Q: The target is N(4)-acetylcytidine amidohydrolase from Yersinia pseudotuberculosis serotype IB: MNREITFFGRFEADILADRKTITIRDSSESDFRSGEVLRVCRNEDGVFFCHIKVKSVTPVTLDGLSERHAEQENMSLDELKKVIKAIYPGLDRFYVIEFTRC

The starting antibody Fv is: VH: QITLKESGPTLVKPTQTLTLTCTVSGFSHTPSFDNWIRQPPGKALEWLGVIAHHGYKEYNAAFMSRLTITKDNSKNQVVLTMNNMDPVDTATYYCARRNREVSLFTLLYWGQGTLVTVSS VL: DIQMTQSPSSLSASVGDRVTITCKASQDISYYLAWYQQKPGKAPKLLIYDASFRNTGVPDRFSGSGYGTDFTFTISSLQPEDIATYFCQQADDMLVTFGQGTKLEIK

The predicted pose of the binder on its target:
Amino acid sequence: MNREITFFGRFEADILADRKTITIRDSSESDFRSGEVLRVCRNEDGVFFCHIKVKSVTPVTLDGLSERHAEQENMSLDELKKVIKAIYPGLDRFYVIEFTRC
Amino acid sequence: QITLKESGPTLVKPTQTLTLTCTVSGFSHTPSFDNWIRQPPGKALEWLGVIAHHGYKEYNAAFMSRLTITKDNSKNQVVLTMNNMDPVDTATYYCARRNREVSLFTLLYWGQGTLVTVSS
Amino acid sequence: DIQMTQSPSSLSASVGDRVTITCKASQDISYYLAWYQQKPGKAPKLLIYDASFRNTGVPDRFSGSGYGTDFTFTISSLQPEDIATYFCQQADDMLVTFGQGTKLEIK
């Protein structure tokens, strides 16, 4: 069985429409491999909704987040940094997981 | 569905230490942020502190000198320890969880609370 | 600390009435405002997040609006099962703060 990754349900449409093509995680979710297929489940209830294929996993710091990352996350850069700080308070080493829907 | 349930003593004497446990059941979301909140009778809810799955902790400055929050991820338990209890600490104590998603500090899941009375 | 001023403290209304509750924040919190329902002896239930988005499973009669400092929660047509205490929460700062709550009763 493929490994799982979760997203909040409001992102389901963005992921299915390829408007959201990255996710930014801490080290606990950084060991995915390029080419690996993951089962995507809603964070709220665990319900499966698609598969994604990992393209890359790249380290980044908060200040290293760029307008390109924000575009791939479907939000402004200022909003992205605020969200990352709220999700990962006290951390400054993150991993950009780039993916495609499959 | 995820559920949270507070457990521990309902009566504590002044100066004693309160220990409450929040047990999380059901589908486990990671990363997760577990909060303790209390409500004194007839007053607004007060946030006490938070512990994240990765060990980050933050406490309300008003309580930080006597407050400790710990988490056992293997048991899905979050423990509140509050020293030197006083009658003004009488309140209903809640645990509540937010997940990693976009609502910043919105508390998505709540326990039903446990009333703790502090009296001699 | 961001202070939340909620009004009214209690409210009595008839089935079918439109009910409005307000919260005011002591500083700009953008749209980061949540509304909760709590029935006696039960866990609080998240109804509205980000000022205006209904949580999963929340009936259409519940709505929220506002931005910045002034926020409104509305029940468009009060039902008997809506008897509860309602409270707001600012979610802009990690030290979250709450309104004192509004006890809603059916007259």

A: All structures and binding effects here are computed, not measured.

Q: Numbering each chain sequentially, with H: for heavy, L: for light and target residues unprefixed, does H:H54N enhance affinity over the starting reference, whose pose is uncertain?

A: No, predicted affinity is comparable, and the pose stays uncertain.

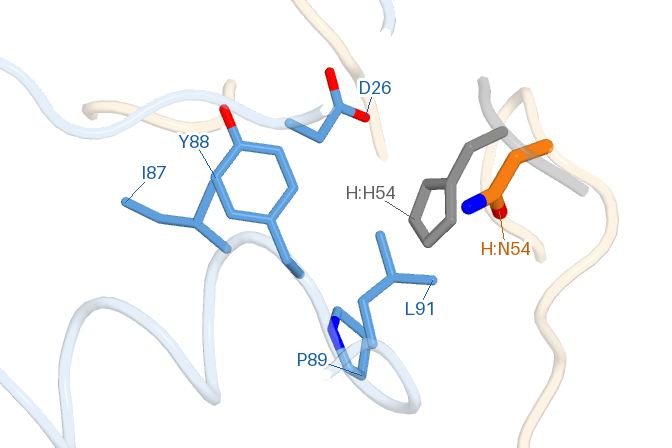
H:H54N near Y88, P89 and L91, with old side chain gray, new orange and target residues blue. Throughout, dashed lines are the polar contacts of just the one model drawn; the description keeps to bonds found in a majority of the models.

Q: Do H:Y56Q and H:L104D together bring stronger binding?

A: No, modelled binding matches the reference, again without reliable contacts.

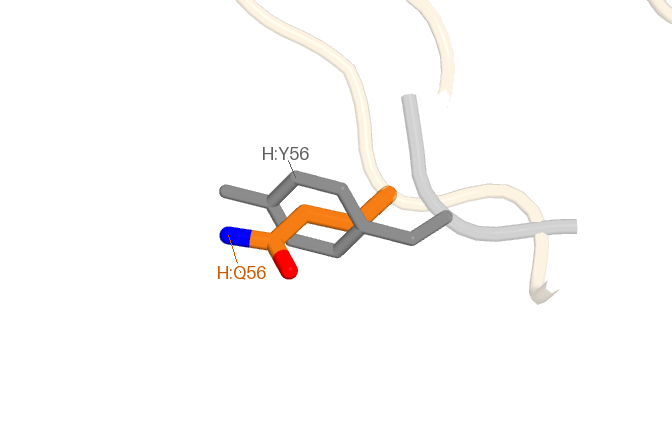
H:Y56Q, with the old binder overlaid on the new pose.

Q: How does H:L104D fare alone?

A: It is predicted to underperform. Trading a hydrophobic side chain for a charge may be costly, though no dependable pose explains why adding H:Y56Q hides the loss.

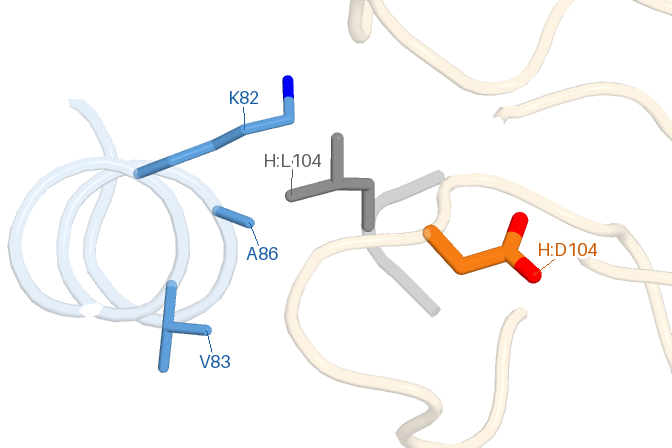
H:L104D near K82, V83 and A86.

Q: Does the H:E101Q mutant bind less or more avidly?

A: About equally, by prediction. Removing the charge leaves the pose unsettled.

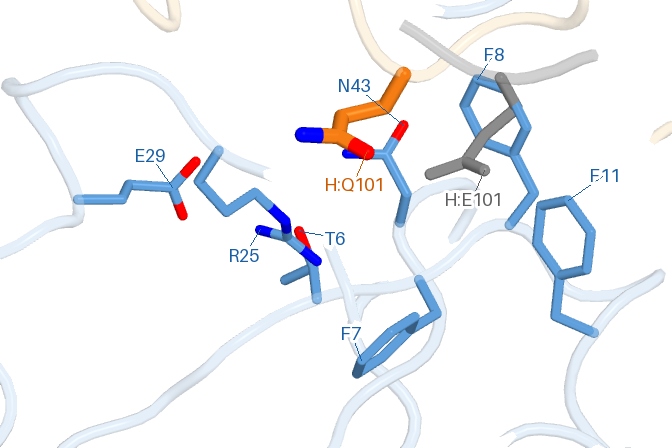
H:E101Q near F8, F11 and R25.

Q: Are H:H29N, H:H54L, L:Y32E and L:D92R likely to make the binder stickier?

A: No, it is expected to be less sticky. With no trustworthy pose, the cause is unclear.

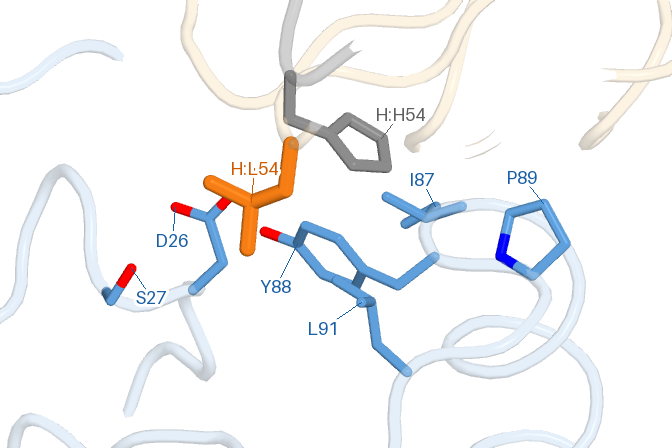
H:H54L near Y88, P89 and L91.

Q: Does H:E101D improve complementarity?

A: Yes, predicted binding improves, and this becomes the reference. A pose emerges, with H:D101 resting against F8 and hydrogen-bonding to its backbone. Aspartate is one carbon shorter than glutamate or glutamine, so reach seems to matter beside this target loop.

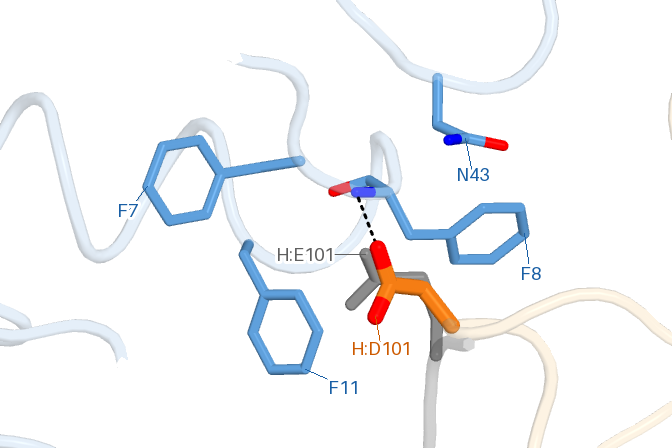
H:E101D near F7, F8 and F11.

Q: Do H:H29P, H:P31V, H:H54N and L:Y32W enhance affinity? H:H29 has no steady partner, H:P31 meets Y88, and L:Y32 hydrogen-bonds to E79. H:H54 lies against Y88, P89 and L91, bonding to the P89 backbone.

A: No, computed affinity is comparable. H:P29 grazes N43, H:V31 keeps Y88, H:N54 disengages and L:W32 leans on K82. H:Y109 gains E44, while H:V102 loses F8 and L:M94 loses P89. New packing may offset the losses.

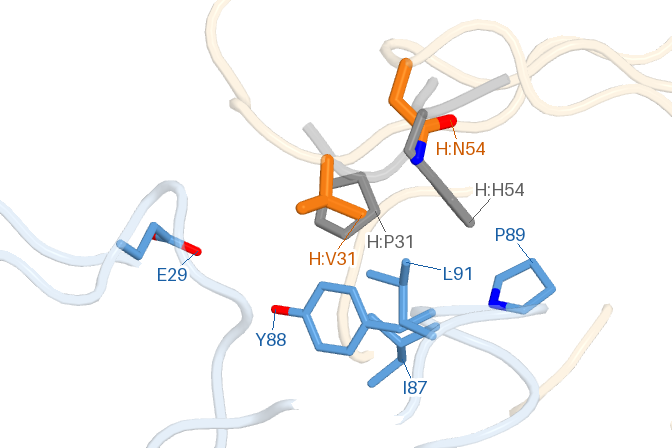
H:P31V and H:H54N near Y88 and P89.

Q: Do H:P31V, H:H54N and L:Y32W strengthen binding alongside L:L95P, at a position without steady target contact?

A: No, predicted binding weakens. H:V31 keeps Y88, but H:N54 and L:W32 only brush the target, and H:P95 stays clear. H:V102 and L:M94 again lose their packing, perhaps now without compensation.

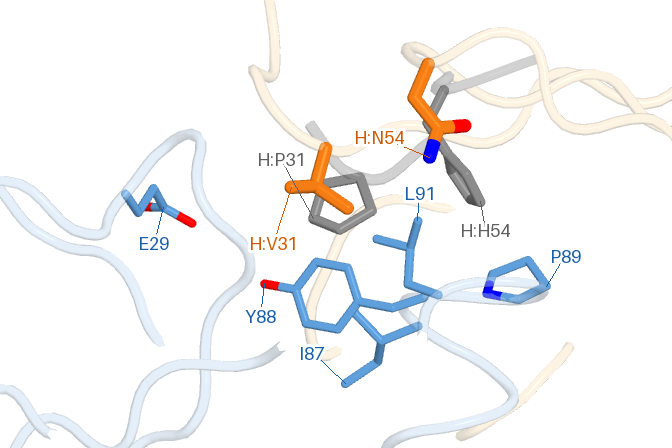
H:H54N and H:P31V near Y88 and L91.

Q: H:V102 sits against F8. How does H:V102G compare?

A: It probably underperforms in the model. Glycine scarcely reaches F8, H:H54 loses packing and H:N99 loses its bond to N43, although H:H29 gains N43 and H:L108 gains F8. A looser CDR-H3 may shift the interface.

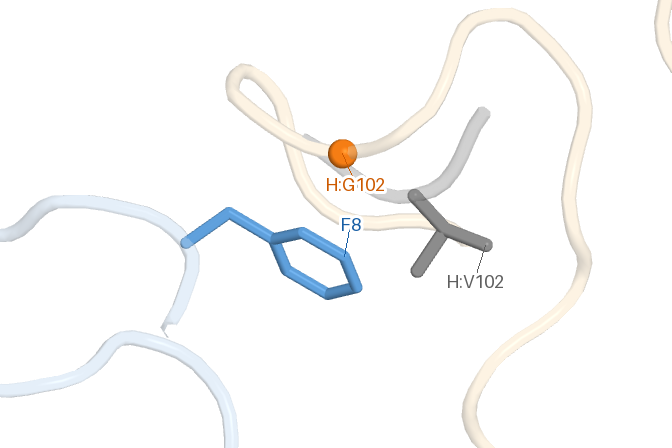
H:V102G near F8.

Q: Is binding less or more avid with H:R98Y, L:Y31R, L:Y49L and L:M94Y? H:R98 hydrogen-bonds to the A86 backbone, L:Y31 skims R10 and E79, framework L:Y49 meets F8, and L:M94 meets P89.

A: Far less avid, by prediction, with no reliable pose. Losing arginine's bond to the target helix may contribute, but no mutation is isolated.

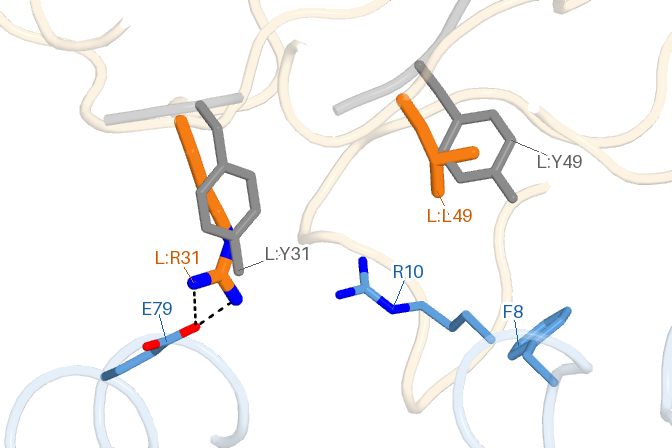
L:Y31R and L:Y49L near F8, R10 and E79.

Q: Are H:Y56V and H:R98L likely to add stickiness? The tyrosine covers P89 and G90, and the arginine holds A86.

A: No, the mutant is modelled as far less sticky and cannot be placed confidently. Valine offers less surface, and leucine's side chain cannot hydrogen-bond. Both mutants lacking H:R98 fall sharply, suggesting, without proving, that it matters.

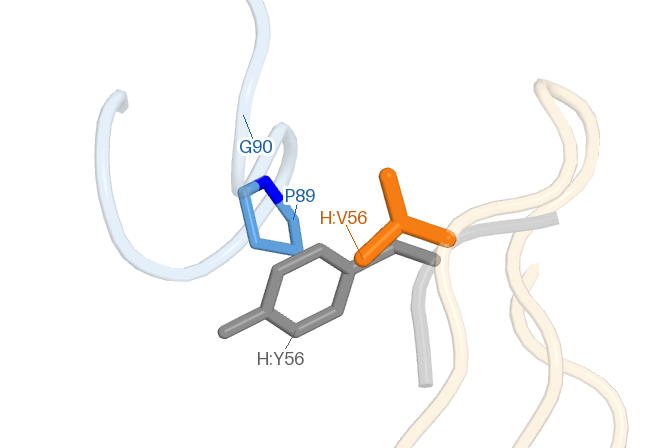
H:Y56V near P89 and G90.

Q: H:F105 rests on A86. Does H:F105Y improve the fit?

A: No, predicted binding worsens. Tyrosine keeps A86, and bonds form from H:R100 to N43 and L:Y49 to R10, but H:H54 releases Y88 and P89. The added hydroxyl may suit this nonpolar spot poorly.

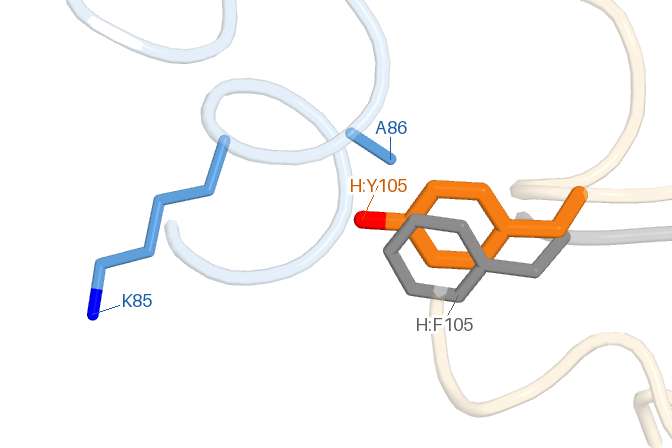
H:F105Y near K85 and A86.

Q: Do H:H54W, H:R100W, H:D101F and L:D92Y enhance affinity? H:H54 and H:D101 bond to the P89 and F8 backbones, and L:D92 salt-bridges K82. H:R100 bonds to the I24 backbone and lies against I87 and the like-charged R25.

A: No, computed affinity is diminished, and the pose becomes uncertain. Aromatic bulk apparently cannot replace this set of polar links.

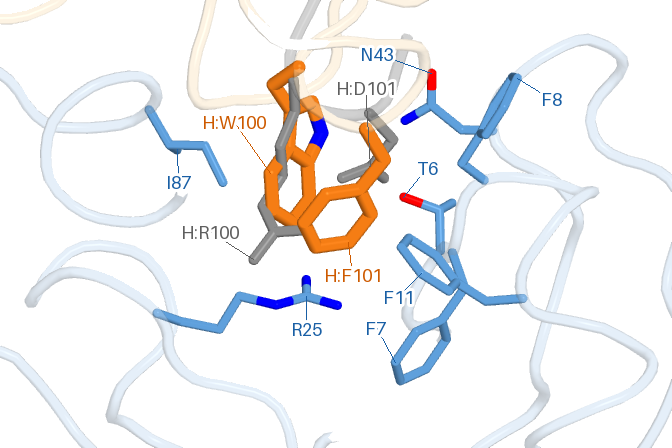
H:D101F and H:R100W near F8, R25 and I87.

Q: Back at the A86 contact, does H:F105L bring stronger binding?

A: No, modelled binding weakens, leaving no clear pose. Since tyrosine also falls short, the site seems to prefer a flat, wholly nonpolar ring.

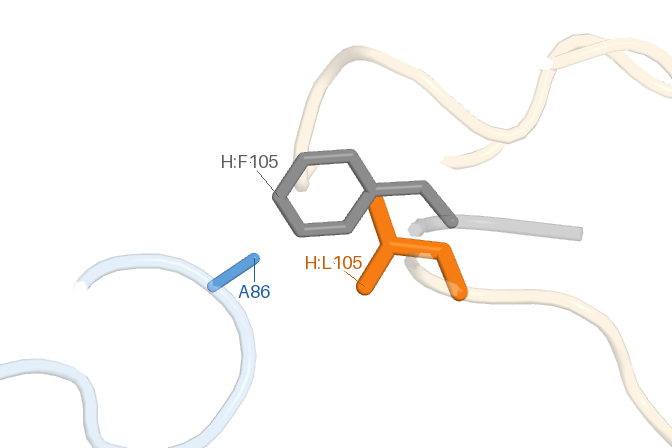
H:F105L near A86.

Q: How do H:H53F, H:H54G, H:R100F and H:F105A fare? H:H53 grazes D26, I87 and Y88, while the others' partners include P89, I24 and A86, respectively.

A: The mutant is predicted to underperform badly, with its placement unresolved. Removing hydrogen-bonding groups and the ring over A86 together probably costs too much.

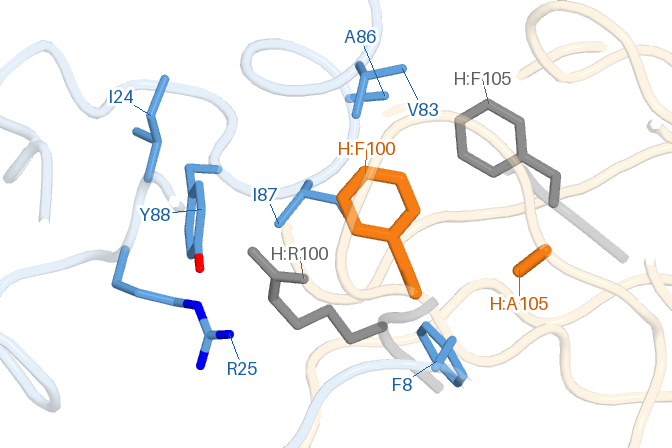
H:R100F and H:F105A near I24, R25 and A86.

Q: Is binding less or more avid with H:F33V, H:H53Y, H:H54N and H:V102L? H:F33 contacts I87 and P89, H:H53 skims D26, H:H54 holds P89 and H:V102 meets F8.

A: About equally avid, as computed. H:Y53 bonds to D26 and meets Y88, and H:L102 spans F8 and E44. H:V33 keeps only P89, and H:N54 only the backbone bond. H:R100 switches from I24 to T6, and L:Y49 loses F8. Gains and losses plausibly cancel.

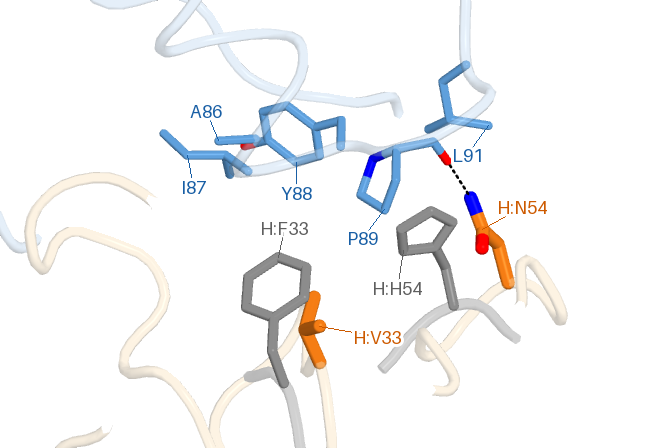
H:H54N and H:F33V near I87, Y88 and P89.

Q: Are H:P31V and H:H53Y likely to make it stickier? The proline rests on Y88, which the histidine hardly reaches.

A: Yes, it is predicted to be stickier and becomes the reference. H:Y53 hydrogen-bonds to D26 and presses against D26 and Y88, while H:V31 makes only glancing contacts and H:H54 loses Y88. Tyrosine's longer reach may bridge the two target loops, though neither mutation is tested alone.

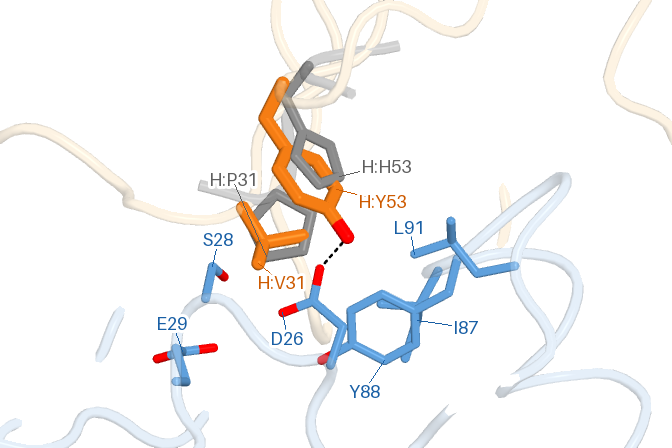
H:H53Y and H:P31V near D26 and Y88.

Q: Do H:F33L, H:V102G, L:F53S and L:L95P improve complementarity? H:F33 contacts I87 and P89, H:V102 contacts F8, and neither light-chain residue has a steady target partner.

A: Yes, modelled binding improves, and all four are kept. H:L33 retains P89, H:G102 brushes R10, and L:S53 and L:P95 stay clear. H:H54 regains Y88 and H:L104 gains A86, while L:M94 loses P89. The loops may settle better, but the contacts do not explain why mutations from poorer mutants work in this combination.

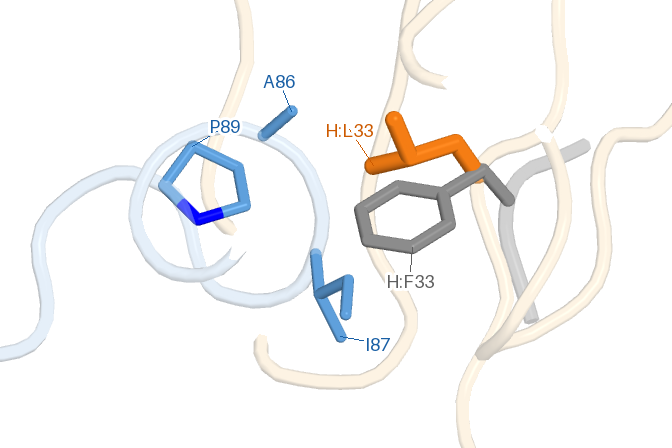
H:F33L near A86, I87 and P89.

Q: Which design is best overall?

A: This one, carrying H:P31V, H:F33L, H:H53Y, H:E101D, H:V102G, L:F53S and L:L95P. It is predicted to bind far better than the start, with moderate confidence in the interface: VH: QITLKESGPTLVKPTQTLTLTCTVSGFSHTVSLDNWIRQPPGKALEWLGVIAYHGYKEYNAAFMSRLTITKDNSKNQVVLTMNNMDPVDTATYYCARRNRDGSLFTLLYWGQGTLVTVSS VL: DIQMTQSPSSLSASVGDRVTITCKASQDISYYLAWYQQKPGKAPKLLIYDASSRNTGVPDRFSGSGYGTDFTFTISSLQPEDIATYFCQQADDMPVTFGQGTKLEIK

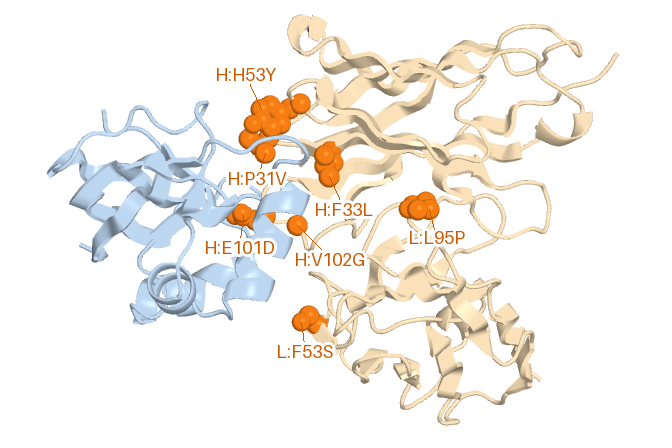
The final complex, with target pale blue, binder pale orange and mutated side chains as orange spheres.

Q: What does this target want from a binder?

A: The predictions favor a CDR-H3 that hydrogen-bonds to the target backbone: short, acidic H:D101 at F8, and the long arginines H:R98 at A86 and H:R100 at I24. Nonpolar H:L104 and H:F105 cover the helix around A86. Single mutations best support the choices at H:101 and H:105.

They also favor H:Y53 reaching D26, with H:V31, H:L33, H:H54 and H:Y56 packing around the Y88 to L91 loop. H:H29 and H:N99 bond to N43. The light chain supplies polar partners: L:D50 for R10, L:D92 for K82, and L:Y31 and L:Y32 for E79.

They disfavor tyrosine or leucine at H:105, a lone change to aspartate at H:104, and combinations that replace the backbone-binding CDR-H3 residues with hydrophobic ones. Glycine at H:102 is favored only in combination.